# A helical minibinder against a Corynebacterium tail terminator

The starting design was a 68-residue minibinder that laid two helices against the strands and loops of its target, the tail terminator from Corynebacterium.

Target sequence: MREADPQAQKAFIDLLHRICGGIRVSTRYPRQPKFPHVVVTRVGGATPNRITDAATMSVQVYAETEYEAEQVAGLIRQALRDESWRGMRLSGHRLRGWREYAAPQRFLDPDRENLVRFQYSGQLLISLLTNQ

Starting design: MSKAKKILFEIMDKLEKLSKEVSEEDFKDLLKLYKKLVNADVEDLKEVEKYQKEYEKFYKKYEKRKAQ

Backbone model:
Amino acid sequence: MREADPQAQKAFIDLLHRICGGIRVSTRYPRQPKFPHVVVTRVGGATPNRITDAATMSVQVYAETEYEAEQVAGLIRQALRDESWRGMRLSGHRLRGWREYAAPQRFLDPDRENLVRFQYSGQLLISLLTNQ
Amino acid sequence: MSKAKKILFEIMDKLEKLSKEVSEEDFKDLLKLYKKLVNADVEDLKEVEKYQKEYEKFYKKYEKRKAQ
């Protein structure tokens, strides 16, 4: 986790709060969750050139019903695919775009049988230069 | 998308692509301009058009050096 750009992960969380106000989001599954809850993590990425980062982000939505989990995942997807936020500066980075891998998909979690999880992933494109 | 934002992204895209190809000397100049673009106001057309002119100057210098 420390090898991933921690600014990219922070910038992504800040972005989600700005474009999807009111969601519960964290980088780790909480010990005492309130649902729905969203866990975001940087799971990899690439440096496509010398001055940008293509951070692969995983978005996991947990809820007590499939309908609620799918709705929250869909809201996040729609907000990220909206281009109005492109160019915003968050956490010292210029946000360049979002490249979706696939639509949100339901994922079984055998350790949490009473919960529904949707997974959504893509790449957050950001400048590597942090500020002035 | 505003005109300023479109121009800004076009310049940033070009510099990002060139960053893989340029010499270390050209990269220093590239980085100076890119830093300005990272900090630019995306809605300030005058600022962004100024940086577009700076990009054109950078590209001319880069092309002359590459042709030598």
């Amino acid at each position: 986790m420390r090898e991933a750009d921690p600014q990219a992960q922070k910038a992504f969380i800040d972005l989600l709060h700005r474009i999807c106000g009111g969601i519960r989001v964290s980088t780790r599954y909480p010990r005492q969750p309130k649902f729905p809850h969203v866990v975001v993590t940087r799971v990899g990425g690439a440096t496509p050139n010398r001055i940008t980062d293509a951070a692969t982000m995983s978005v996991q939505v947990y809820a007590e019903t499939e309908y609620e989990a799918e709705q929250v995942a869909g809201l996040i997807r729609q907000a990220l695919r909206d281009e109005s936020w492109r160019g915003m500066r968050l956490s010292g980075h210029r946000l360049r775009g979002w490249r979706e891998y696939a639509a949100p998909q339901r994922f079984l979690d055998p350790d949490r049988e009473n919960l529904v999880r949707f997974q959504y992933s893509g790449q957050l494109l950001i400048s590597l230069l942090t500020n002035q | 998308m505003s005109k300023a934002k479109k121009i800004l992204f076009e310049i940033m895209d070009k510099l990002e692509k060139l960053s893989k190809e340029v010499s270390e000397e050209d990269f220093k100049d590239l980085l100076k301009l890119y830093k300005k673009l990272v900090n630019a106001d995306v809605e300030d057309l005058k600022e962004v058009e100024k940086y577009q002119k700076e990009y054109e100057k950078f590209y001319k210098k880069y092309e002359k050096r590459k042709a030598q």

The structures and binding effects described here are a model's predictions, plausible estimates rather than measurements.

Along binder helix 1, Lys5 hydrogen-bonded to the backbone of target Arg86, and Phe9 rested on Arg86 and Gly87. Binder Met12 lay against target Arg94 and Arg96, while Asp13 and Glu16 formed salt bridges with Arg96. Binder Glu16, Ser19 and Lys20 met the target loop spanning Asn49 to Ile51.

Helix 2 paired its Glu24 with target Arg50 and spread Phe27, Leu31, Tyr34 and Val38 over a patch around target Ile51 and Leu129. At its far end, the backbone of binder Leu37, Val38 and Ala40 hydrogen-bonded to target Arg94, and binder Asn39 to target Arg89. Each variant was made by editing the current lead, the best binder design up to that point.

## Helix 2 and the Leu129 patch

Phe27Met+Val38Leu reduced predicted binding. In the starting design, binder Phe27 covered target Arg50 and Ile51, and Val38 sat on target Leu129 while its backbone bonded to Arg94. The variant could not be placed reliably, so its contacts were unknown. Both replacements were hydrophobic, which suggests that shape mattered at one or both positions.

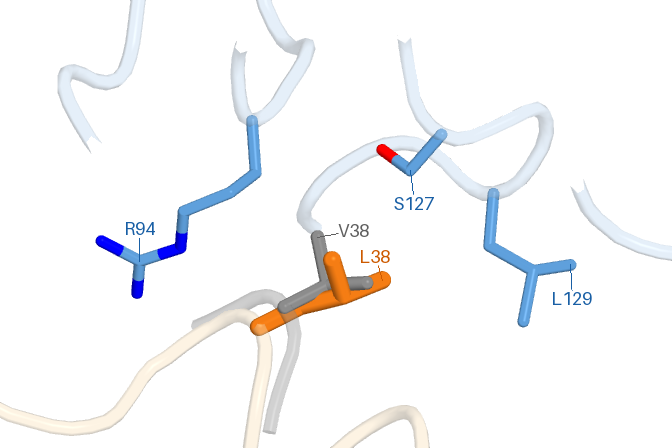
Val38Leu beside target Arg94, Ser127 and Leu129, with the old side chain in gray, the new one in orange and target residues in blue. Here and below, any dashes link polar atoms that lie close in one sampled model; the text follows the consensus of the predictions, so the two can differ.

With Glu24Gln+Val38Phe, computed binding also went down. Glutamine removed the charge that had paired with target Arg50, and phenylalanine put a large ring where a compact valine had met Leu129. No dependable arrangement emerged, leaving lost attraction and crowding as possible causes.

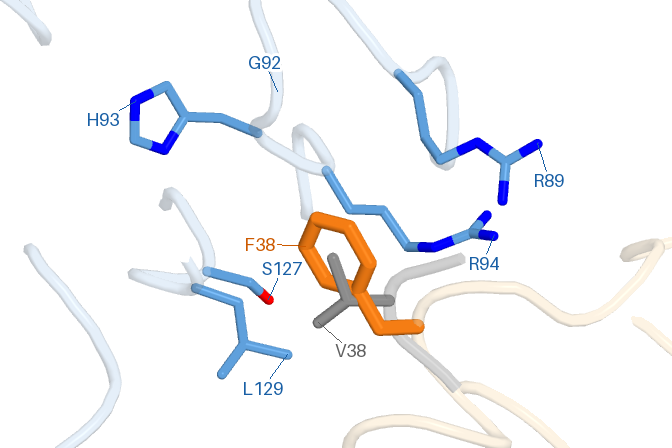
Val38Phe among target Arg89, His93, Arg94, Ser127 and Leu129.

Val22Ala+Leu31Val improved predicted binding and became the current lead. Binder Val22, in the loop between the helices, had only grazed target Arg50, whereas Ala22 made a backbone hydrogen bond to it. On helix 2, Val31 kept the contact with target Leu129 that leucine had made. Smaller side chains may have let the binder settle closer, though neither edit was tested alone.

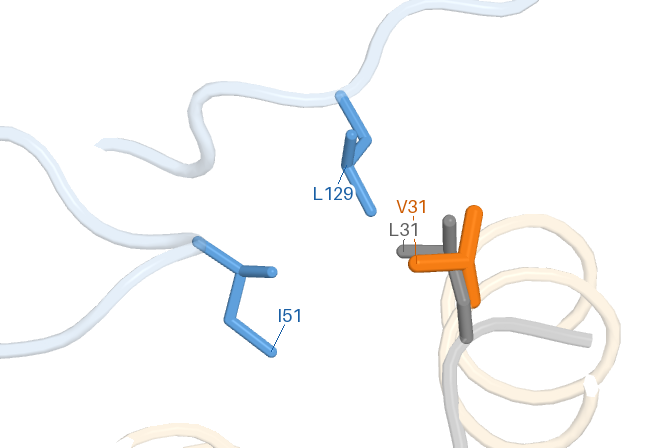
Leu31Val next to target Ile51 and Leu129.

## The Arg50 loop and its surroundings

Lys20Tyr+Ala40Glu was predicted to impair binding severely. Binder Lys20 had leaned on target Asn49, and Ala40, just beyond helix 2, had offered its backbone to target Arg94. The variant had no trustworthy placement, so the contacts could not show whether the aromatic ring or the longer, charged glutamate caused the damage.

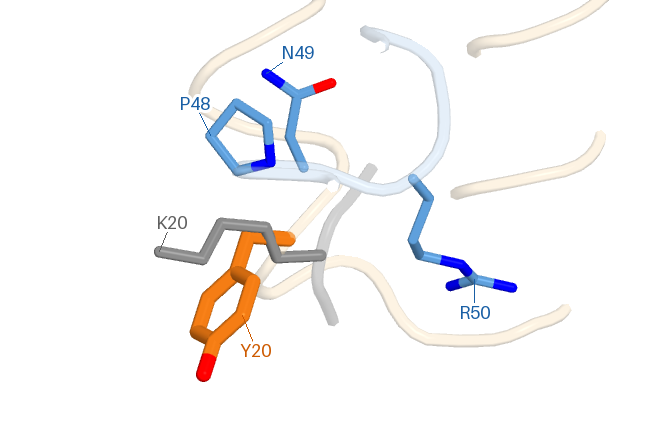
Lys20Tyr beside target Pro48, Asn49 and Arg50.

Computed binding fell with Glu16Asp+Glu24Gln. The shorter Asp16 retained the glutamate's contacts with target Asn49, Ile51, Thr52 and Arg96, but Gln24 lost the salt bridge to Arg50 and found no lasting partner. New hydrogen bonds from binder Ser19 and Tyr34 did not compensate. The missing charge pair was the most visible explanation, although shortening residue 16 may also have contributed.

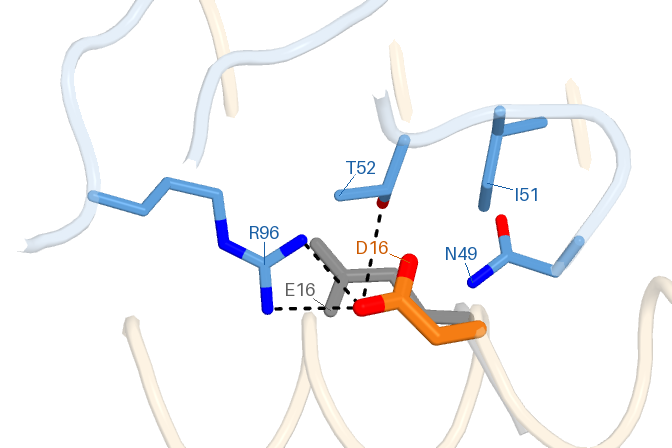
Glu16Asp with target Asn49, Ile51, Thr52 and Arg96.

Phe9Glu+Glu16Ala lowered predicted binding as well. Glu9 exchanged the ring's packing for salt bridges with target Arg86 and Arg96 and a backbone hydrogen bond to Arg96. Ala16 still touched target Ile51 but gave up Asn49, the hydrogen bond to Thr52 and its own bridge to Arg96. Binder Tyr34 gained bonds to the target backbone. The losses at position 16 may have outweighed these gains, or a charge may have suited position 9 poorly.

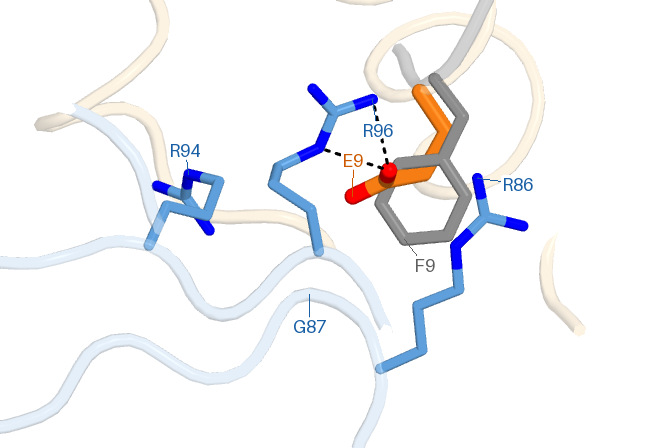
Phe9Glu near target Arg86, Gly87, Arg94 and Arg96.

For Glu24Met+Leu37Val, predicted binding was reduced. Methionine could not reproduce the salt bridge to target Arg50. Binder Leu37 had bonded to target Arg94 through its backbone, and valine, which favors helices less, might have disturbed that geometry. Both explanations remained tentative because the modelled complex was uncertain.

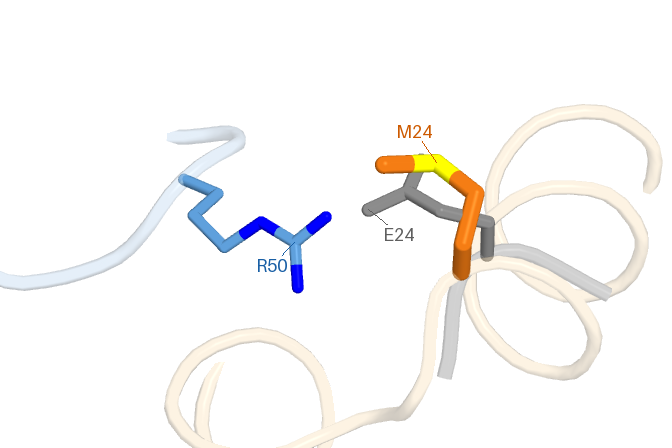
Glu24Met opposite target Arg50.

## Helix 1, the Arg86 loop and Arg96

Phe9Asn sent computed binding sharply up and was carried forward in the current lead. Phenylalanine had simply rested against target Arg86 and Gly87. Asparagine stayed against Arg86, hydrogen-bonded to its backbone, and engaged target Arg96 through both side chain and backbone. Nearby, binder Lys5 moved its hydrogen bond from the backbone of target Arg86 to that of Ser84, while binder Met1 and Leu8 gained packing on Ser84 and Arg94, respectively.

As the only edit, Phe9Asn accounted for the gain. A small, neutral amide can both donate and accept hydrogen bonds, which probably suited this surface of exposed backbone and arginines better than an aromatic ring did.

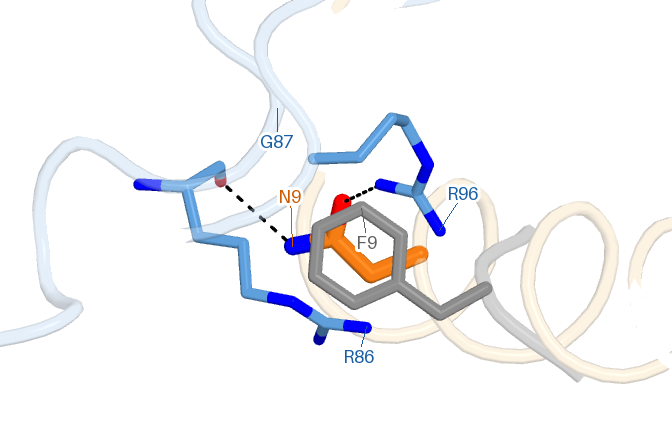
Phe9Asn with target Arg86, Gly87 and Arg96.

Leu15Ala+Glu16Asp greatly reduced predicted binding. Binder residue 15 only brushed target Ile51 before and after. Asp16 kept the salt bridge to target Arg96 and reached Asn49 and Thr52, but no longer lay against Ile51 or Arg96. Binder Asn9 also lost its hydrogen bonds to Arg96. The shorter acid may have upset the network around that arginine, although removing the leucine could also have loosened the binder's own packing.

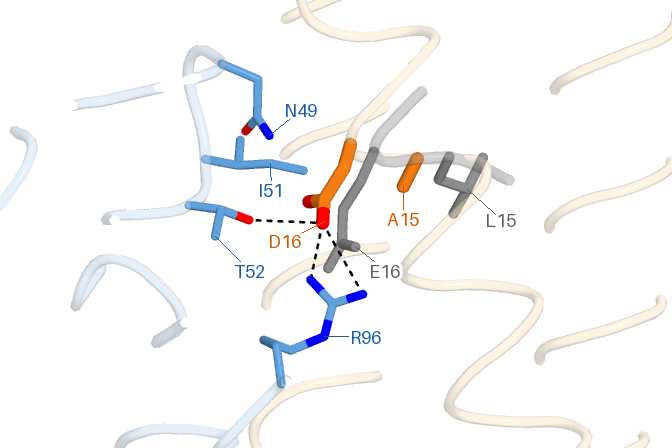
Leu15Ala+Glu16Asp alongside target Asn49, Ile51, Thr52 and Arg96.

Asp13Glu+Glu24Ala was predicted to impair binding. In the current lead, Asp13 bridged target Arg86 and Arg96, whereas the longer Glu13 paired only with Arg86. Ala24 let go of target Arg50, though binder Ser19 gained a backbone hydrogen bond there. Each edit cost a charge pair, so either could have explained the decline.

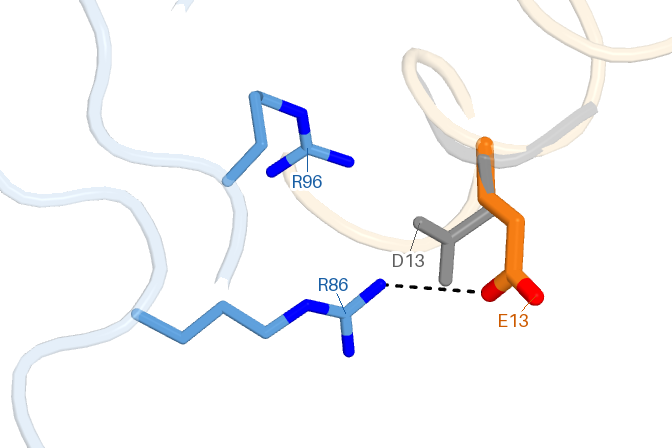
Asp13Glu with target Arg86 and Arg96.

Computed binding went up with Lys5Arg+Val42Ala, which became the current lead. Arg5 preserved the hydrogen bond to the backbone of target Ser84 and added packing against Gly87. Binder residue 42, in the loop after helix 2, stayed at the fringe of target Gly87 and Arg94. Arginine's broad, flat tip plausibly fitted the target loop better, but a contribution from Ala42 could not be excluded.

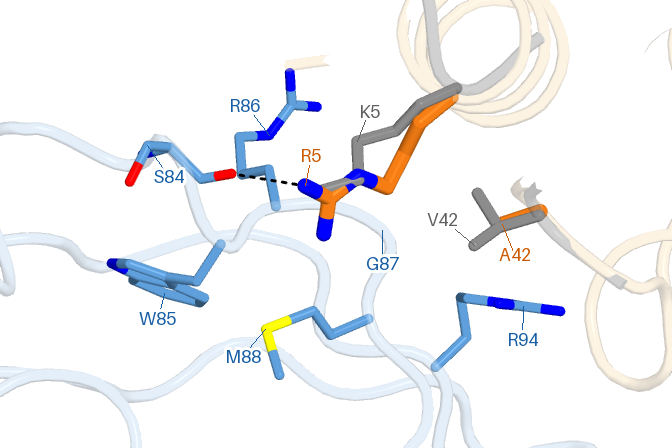
Lys5Arg+Val42Ala near target Ser84 through Met88 and Arg94.

Predicted binding dropped steeply with Asn9Asp+Ser19Asp. Binder Asn9 had been hydrogen-bonding to the backbone of target Arg86 and Gly87 as well as to Arg96, and binder Ser19 to the backbone of Arg50. No reliable complex was obtained for the variant. Aspartate's side chain ordinarily cannot donate a hydrogen bond to a backbone carbonyl, so one or both sites may have needed a donor despite the positive charges nearby. This reading also fitted the earlier Phe9Glu variant.

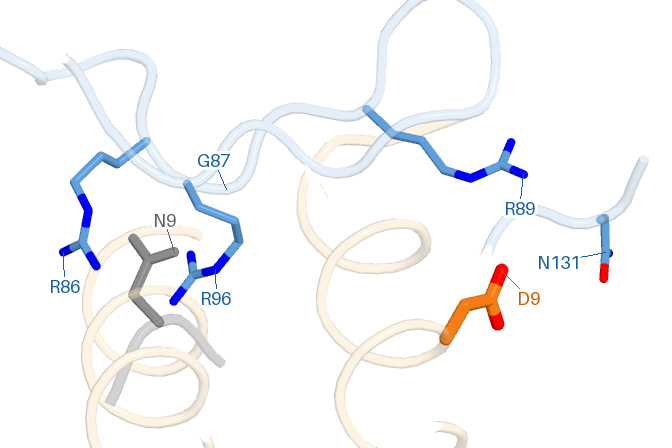
Asn9Asp, with the variant overlaid on the earlier design's pose, near target Arg86, Gly87, Arg89, Arg96 and Asn131.

Arg5Glu+Met12Leu brought computed binding down. Glu5 kept no steady hold on the target, forfeiting arginine's contacts with Ser84 and Gly87. Leu12 lay against target Arg94 and Arg96 as methionine had. Elsewhere, binder Tyr34 gained bonds to the target backbone, while Val38 slipped off target Leu129. The lost donor at position 5 seemed the likelier cause, though it was not isolated.

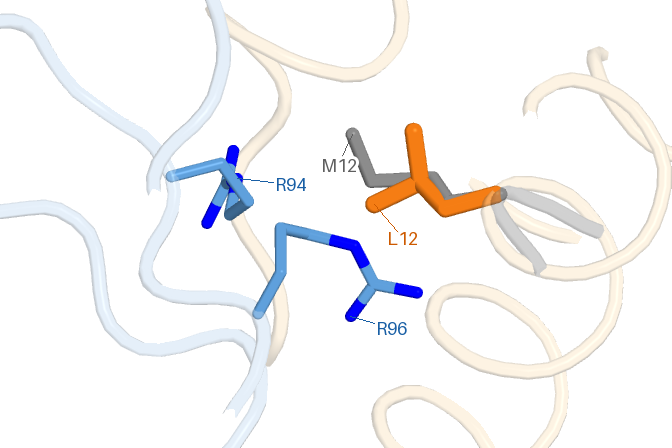
Met12Leu against target Arg94 and Arg96.

With Arg5Asp+Asp13Trp, predicted binding was greatly reduced. Asp5 left target Ser84 and Gly87 and merely skimmed Arg86. Trp13 replaced the salt bridges to target Arg86 and Arg96 with a glancing contact on Arg96. Binder Leu8 and Asn9 lost contacts too, suggesting that the reversed charge and the bulky ring, separately or together, loosened this stretch of helix 1.

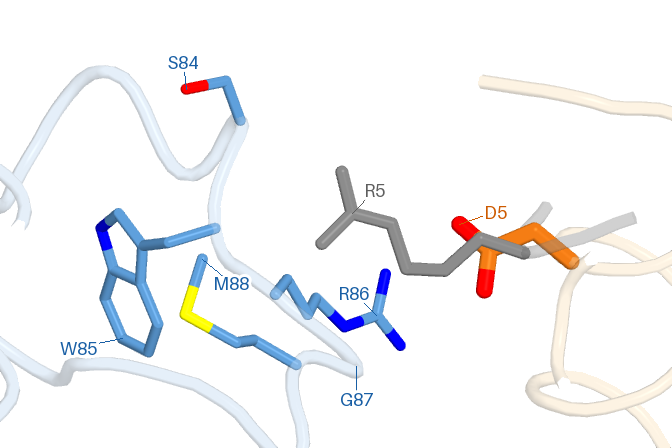
Arg5Asp beside target Ser84, Trp85, Arg86, Gly87 and Met88.

## Where the helices meet Arg50 and Ile51

Ala22Ser+Glu24Asn reduced computed binding. Ser22 kept the hydrogen bond to target Arg50, as might be expected of a contact made by the binder's backbone. The short, neutral Asn24 scarcely reached Arg50, and binder Ser19 lost its bond to that residue's backbone. The result again pointed to the Glu24 salt bridge, without clearing the serine of a role.

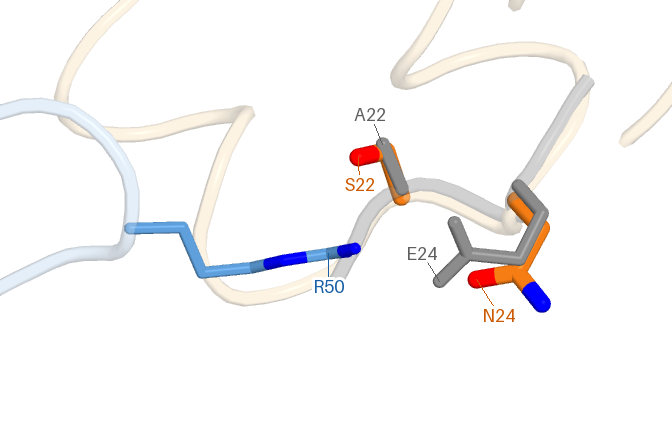
Ala22Ser+Glu24Asn around target Arg50.

Glu16Leu+Leu30Ile was predicted to weaken binding. Leu16 still rested on target Ile51 but could not pair with Arg96, and binder residue 30 lost its faint contact with Ile51. Binder Ser19 and Lys20 also lost their hold on the target's Asn49 to Ile51 loop, although Arg5 gained bonds to the backbone of target Trp85 and Arg86. Hydrophobic contact alone appeared insufficient at position 16.

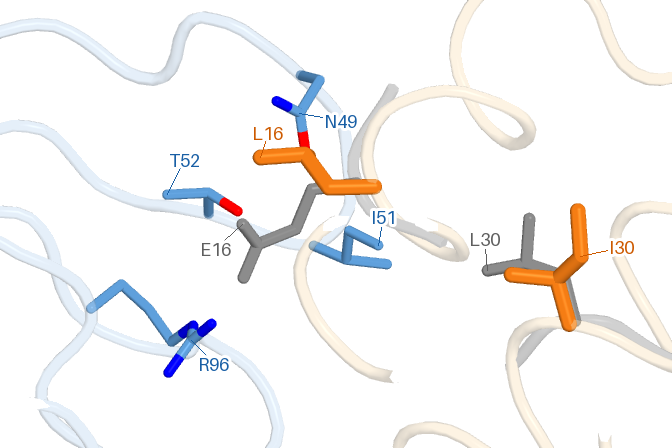
Glu16Leu+Leu30Ile with target Asn49, Ile51, Thr52 and Arg96.

## The interface as a whole

The best design overall carried Lys5Arg+Phe9Asn+Val22Ala+Leu31Val+Val42Ala. Its predicted binding was greatly improved over the start, and its interface was modelled with confidence.

Final design: MSKARKILNEIMDKLEKLSKEASEEDFKDLVKLYKKLVNADAEDLKEVEKYQKEYEKFYKKYEKRKAQ

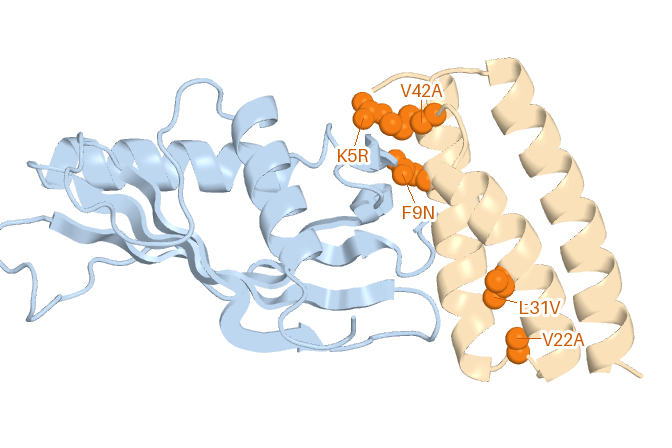
The whole final complex, with the target in pale blue, the binder in pale orange and side chains that differ from the start as orange spheres.

The predictions favored a binder that treated the target's arginine side chains and its exposed backbone differently. Facing the backbone from Ser84 to Gly87, they favored hydrogen-bond donors: asparagine at binder position 9, the only gain traced to a single edit, and arginine at position 5. Serine at position 19 played a similar part at target Arg50. Every variant with an acid at one of these positions lost predicted binding.

Acids were favored where they met arginine side chains: binder Asp13 with target Arg86 and Arg96, Glu16 with Arg96, and Glu24 with Arg50. Variants that changed their length or removed their charge all fared worse, though always with a second edit present.

Elsewhere, the predictions favored a small alanine at binder position 22 together with valine at 31, and retention of Phe27 and Val38, which joined Tyr34 over target Ile51 and Leu129. They argued, more tentatively, against extra bulk at position 38 and against altering the residues whose backbone held target Arg94. Above all, they discouraged adding negative charge merely because this site was rich in arginine.